# Minibinder design review: Mth938-like domain-containing protein

The target is an Mth938-like domain-containing protein from Alphaproteobacteria.

Target sequence: MDVTPRISSDSKVIQAYKGGKFKVSGEDFSGGVMVFPTDVKPWSAAENINQLTEEDFAPILAAKDDFEVLLIGTGADFAFLDPKLKAFLQKNGITPELMNTGAACRTFNVLLSEGRKVCAAMLPA

Starting binder: QTRKEVARDDLIRSYAAIMRVARDYLPPGTKRLSQILERMRREMLAELEEIENDPALDGYVNQ

Every structure described here, and every gain, loss or lack of change in binding, is estimated by computation rather than measured.

## Binder helix 1 and the adjoining loop

Round 1 makes the mutation D24K, which is predicted to improve binding over the starting design. Asp24, on the binder's first helix, holds a negative charge close to that of target Glu97. Lysine reverses the charge and forms a salt bridge with the same glutamate. Turning repulsion into attraction probably explains the gain, which comes even though binder Arg13 loses its contact with target Phe78. This variant becomes the current lead.

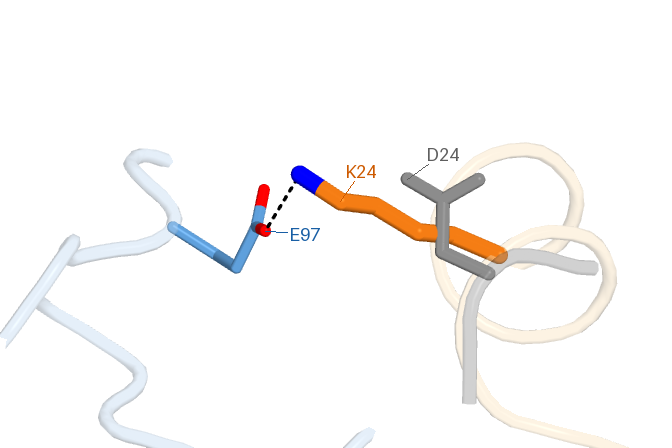
D24K beside target Glu97, with the old side chain in gray, the new one in orange and target residues in blue, as in all the close-ups. Dashes in these pictures mark polar contacts in a single prediction; only those that persist from model to model count as bonds in the text.

In round 2, L26T is predicted to impair binding. From the binder's loop, Leu26 rests against target Leu111, Glu114 and Arg116, whereas threonine only grazes Arg116. The shorter, more polar side chain seems unable to cover this patch, and a new hydrogen bond from the backbone of binder Tyr25 to target Arg116 does not make up for it. Leu26 stays.

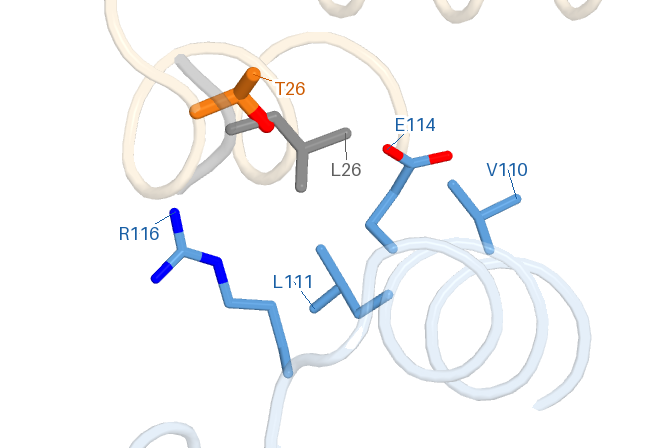
L26T with target Val110, Leu111, Glu114 and Arg116.

Round 3 tries V21R, which is predicted to be tolerated, with little net change. Binder Val21, on helix 1, lies against target Glu97, Met99 and Thr107. Arginine keeps those contacts, adding a salt bridge to Glu97 and a hydrogen bond to the backbone of target Leu98, while binder Tyr25 gains contacts with target Leu111 and Arg116. However, binder Arg20 loses its own bridge to Glu97, so the new arginine may largely be replacing an existing partner. The current lead keeps valine.

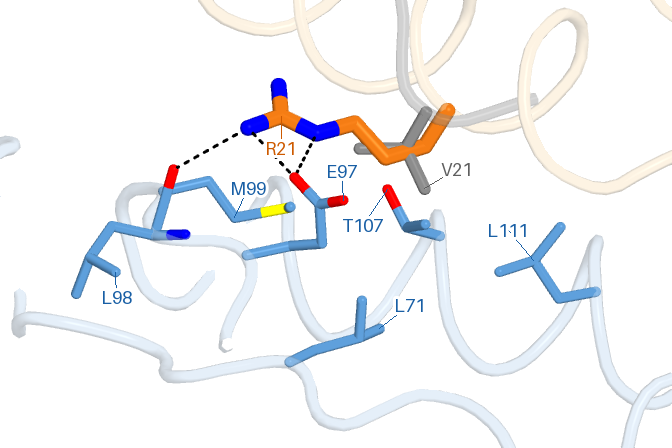
V21R among target Leu71, Glu97, Leu98, Met99, Thr107 and Leu111.

## The two binder helices along the target helix

The round 4 mutation, S14L, is predicted to diminish binding sharply. Ser14 on binder helix 1 forms a hydrogen bond with Asn100 in a target loop. Leucine has no hydroxyl to offer and instead meets target Gly102 and Ala103, and the binder shifts on the target. The lost polar contact and the added bulk are both plausible causes, and the mutation is dropped.

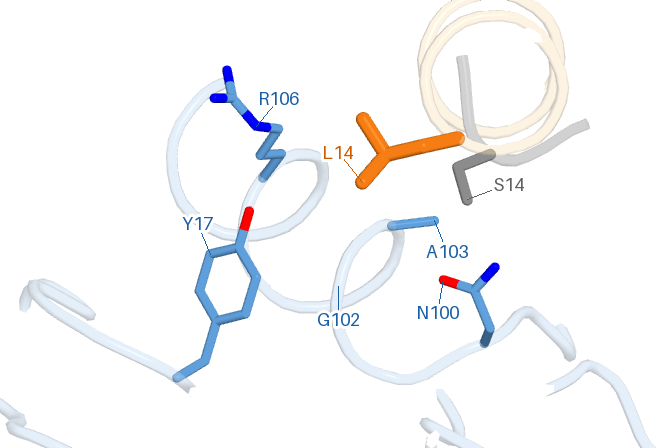
S14L with target Tyr17, Asn100, Gly102, Ala103 and Arg106.

Round 5 introduces I36W, and it is predicted to be highly damaging. Ile36 on binder helix 2 sits against target Glu114, while tryptophan contacts target Val110. Binder Met40 loses its own contact with Val110, and binder Ile18 parts from target Arg106, although binder Arg13 regains target Phe78. The large indole ring appears to claim space at the expense of neighboring packing. Isoleucine is retained.

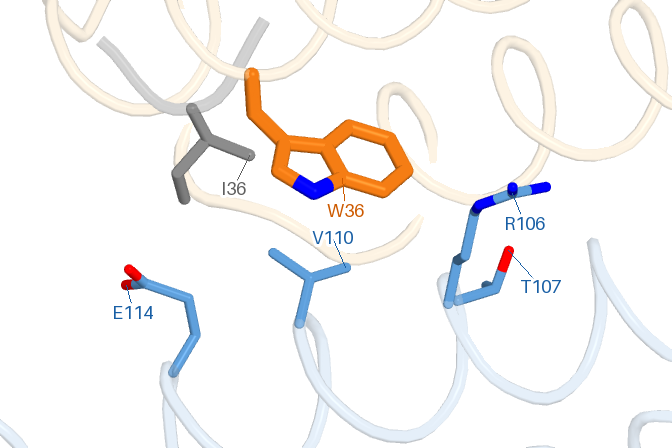
I36W facing target Arg106, Thr107, Val110 and Glu114.

In round 6, E47F is predicted to impair binding severely. In the current lead, Glu47 on helix 2 makes a salt bridge with target Arg106 and touches target Met1. Phenylalanine finds no lasting contact with the target, and the binder settles in a different position. This suggests that the charge pair helps hold the binder in place, so Glu47 stays.

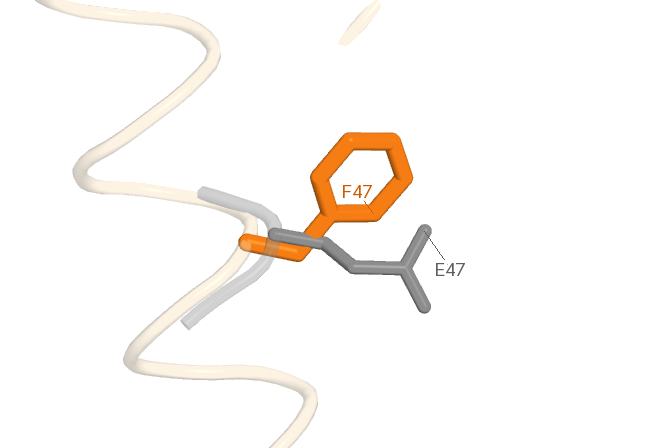
E47F, with the old binder laid onto the new pose and no target residue near enough to be drawn.

Round 7 tests E47I at the same site, which is predicted to be very damaging as well. Isoleucine cannot reproduce the glutamate's salt bridge to target Arg106. The variant cannot be placed reliably on the target, so its contacts are unknown. With an aromatic and an aliphatic replacement both faring badly, the missing negative charge is the likeliest common cause. The current lead is unchanged.

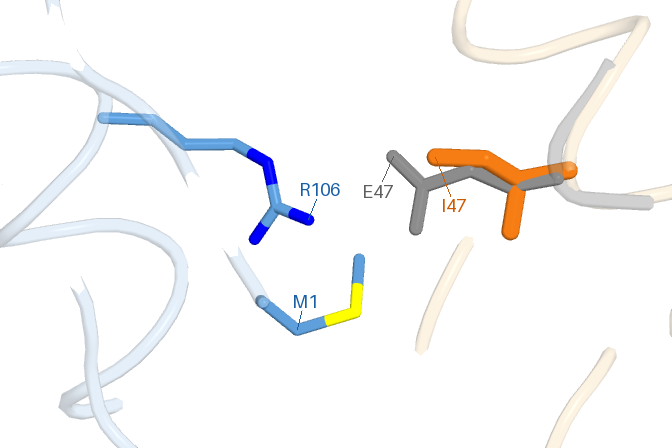
E47I laid onto the earlier design's pose, with target Met1 and Arg106.

Y15L, in round 8, is predicted to diminish binding greatly. Tyr15 on binder helix 1 both lies against target Arg106 and hydrogen-bonds to it, while leucine keeps no consistent contact with the target. Its neighbors also rearrange: binder Ser14 trades its hydrogen bond to target Asn100 for contact with target Ala103, and binder Ile18 switches from Ala103 to target Thr107. Tyrosine's reach, flat ring and hydroxyl probably suit the arginine in a way leucine cannot, and it is kept.

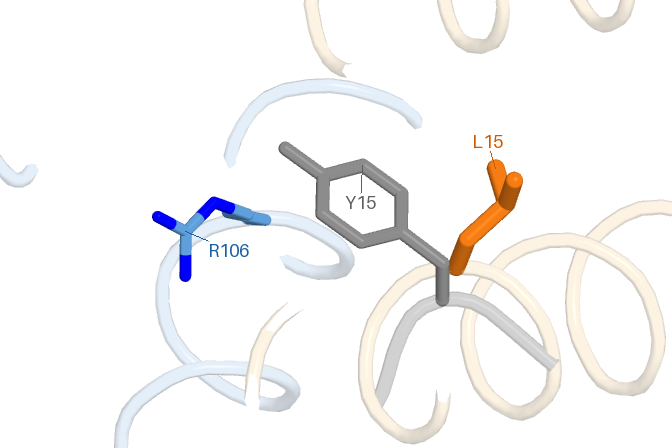
Y15L next to target Arg106.

## Binder helix 1 near target Met99 and Asp77

Round 9 brings A17G, which is predicted to leave binding about the same. In the current lead, Ala17 only brushes target Met99, and glycine does likewise. The methyl group seems to add little at the interface. Glycine generally favors helices less than alanine does, but no clear penalty appears here. The mutation is not carried forward.

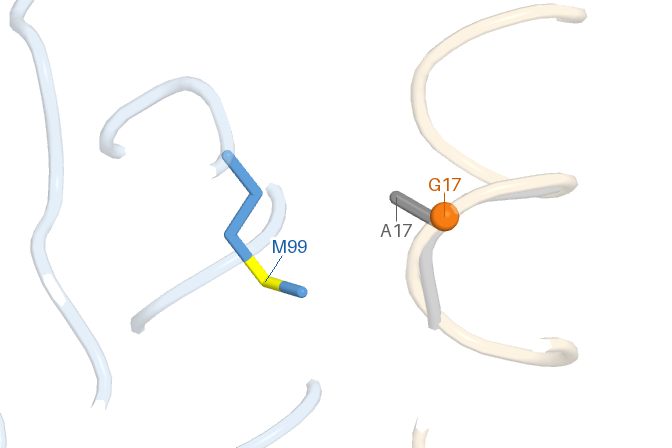
A17G opposite target Met99.

In round 10, D10K is predicted to boost binding. Asp10, early in binder helix 1, sits near another acid, Asp77 in a target loop. Lysine forms a salt bridge with Asp77 and donates a hydrogen bond to the backbone of target Ala76. As at binder position 24, the benefit likely comes from replacing a like-charge encounter with a complementary pair. The current lead now carries D10K/D24K.

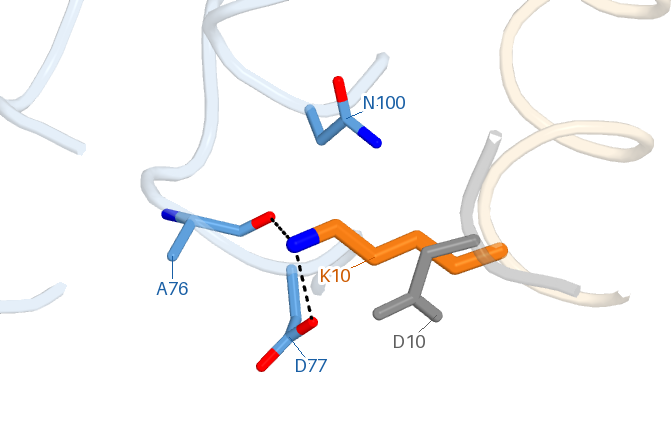
D10K with target Ala76, Asp77 and Asn100.

## Around target Glu114, Arg106 and Asn100

Round 11 makes R32Y, predicted to be strongly damaging. Arg32 on binder helix 2 lies along target Glu114 and forms a salt bridge with it. Tyrosine makes only glancing contact with that residue. Although it is large and can form hydrogen bonds, it lacks the positive charge and flexibility that appear to matter here. The arginine remains.

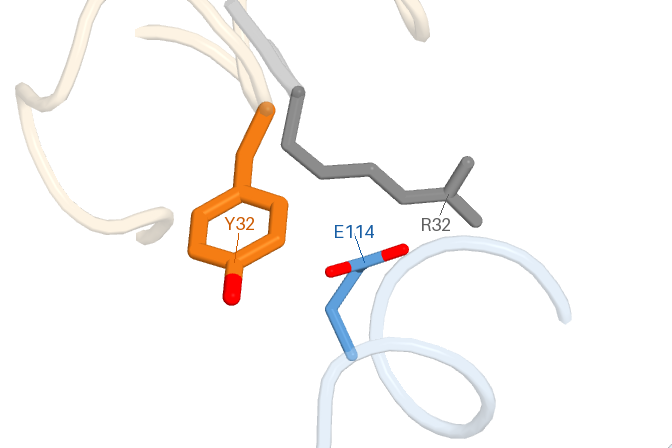
R32Y beside target Glu114.

E47D, the mutation in round 12, is predicted to be tolerated, with no clear gain or loss. Aspartate is one methylene shorter than the binder's glutamate but still makes the salt bridge to target Arg106. Set beside the phenylalanine and isoleucine variants, this suggests that charge matters more than exact length at this position. The current lead continues with Glu47.

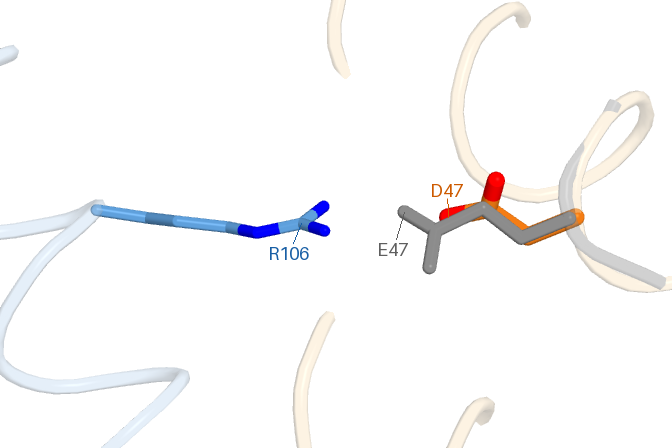
E47D with target Arg106.

Round 13 tries I18D, which is predicted to be advantageous. Ile18 on binder helix 1 contacts target Ala103 and Arg106; aspartate preserves both contacts and adds a salt bridge to the arginine. Around it, binder Ser14 gains a hydrogen bond to Arg106 and binder Tyr15 gains packing against it, while binder Glu47 loses its bridge. Asp18 appears to take over as the arginine's counter-charge within a compact polar network on helix 1. The current lead becomes D10K/I18D/D24K.

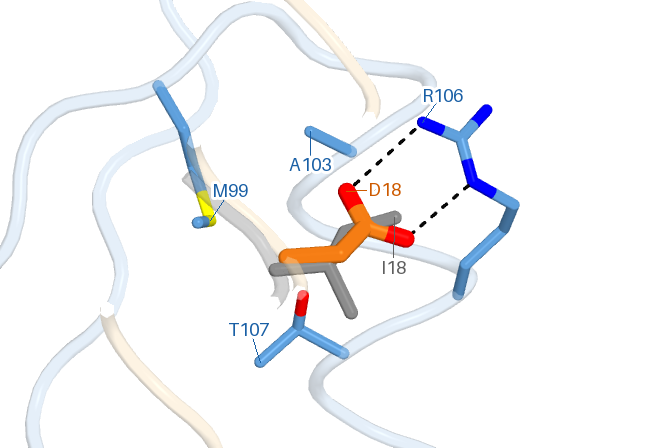
I18D among target Met99, Ala103, Arg106 and Thr107.

In round 14, R32A is predicted to diminish binding. Trimming binder Arg32 to alanine removes the salt bridge and nearly all contact with target Glu114, though binder Ile36 picks up a contact with target Val110. Both uncharged replacements tried at this site lose ground, which supports a role for the charge pair. Arg32 is again retained.

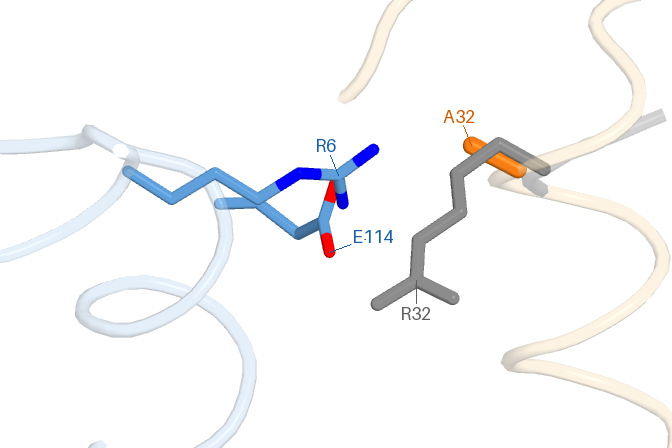
R32A with target Arg6 and Glu114.

Round 15 introduces S14Y, which is predicted to impair binding by a wide margin. Binder Ser14 now hydrogen-bonds to both Asn100 and Arg106 of the target. Tyrosine leans on Asn100 and forms its hydrogen bond with target Asp77 instead. Together with the leucine result, this implies that the site needs a small polar side chain, since a hydroxyl carried farther out misses serine's partners. Serine stays.

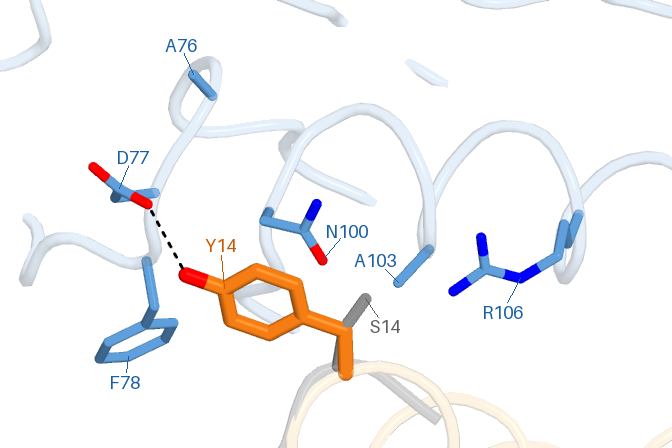
S14Y surrounded by target Ala76, Asp77, Phe78, Asn100, Ala103 and Arg106.

D18F, in round 16, is predicted to be damaging. Binder Asp18 touches target Ala103 and pairs with target Arg106, whereas phenylalanine spreads across target Arg106, Thr107 and Val110. The salt bridge disappears, as does the hydrogen bond from binder Ser14 to target Asn100. Aspartate thus outperforms both isoleucine and phenylalanine, probably because charge pairing is worth more here than nonpolar coverage. The current lead keeps Asp18.

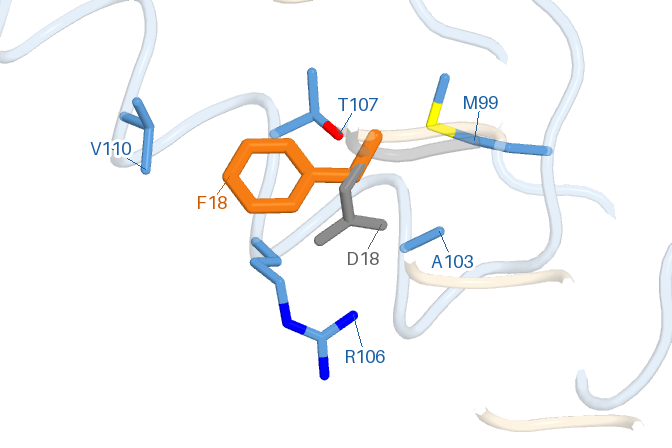
D18F with target Met99, Ala103, Arg106, Thr107 and Val110.

## The whole interface

The best design overall is D10K/I18D/D24K. It is predicted to bind far better than the starting design, and its interface is modelled with confidence.

Final binder: QTRKEVARDKLIRSYAADMRVARKYLPPGTKRLSQILERMRREMLAELEEIENDPALDGYVNQ

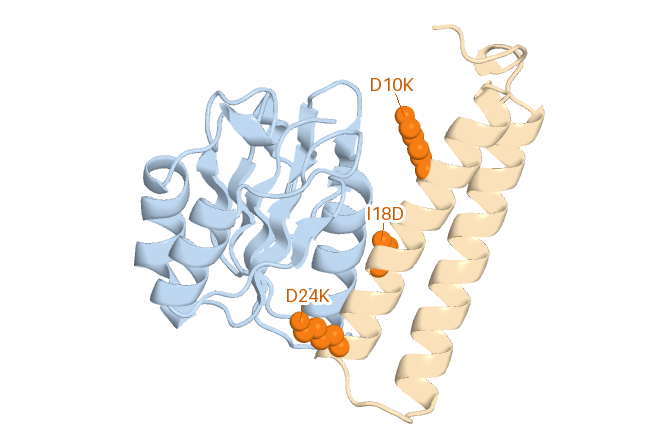
The final complex, with the target in pale blue, the binder in pale orange and the side chains changed by D10K/I18D/D24K as orange spheres.

The predictions favor a binder that answers four charged target residues with opposite charges. Target Asp77, Glu97 and Glu114 call for basic side chains, supplied respectively by binder Lys10, by Arg20 and Lys24, and by Arg32. Target Arg106 calls for an acid, with binder Asp18 preferred over the hydrophobic residues tried there. In designs without Asp18, either glutamate or aspartate at binder position 47 fills that role; whether that acid is still needed alongside Asp18 is untested.

Around these pairs, the predictions favor a small hydrogen-bonding serine at binder position 14, tyrosine at 15, and medium-sized aliphatic side chains at 26 and 36. Binder Val21, Tyr25 and Met40 provide further modelled packing, though the last two are never varied. Glycine at 17 and arginine at 21 are each accommodated without predicted benefit.

The changes to avoid, on these predictions, are placing acids opposite target Asp77 or Glu97, and leaving target Arg106 or Glu114 without a counter-charge. On the binder, the same caution applies to bulky side chains at 14 and 36, and to shortening Tyr15 or Leu26 so that they fall short of the target surface.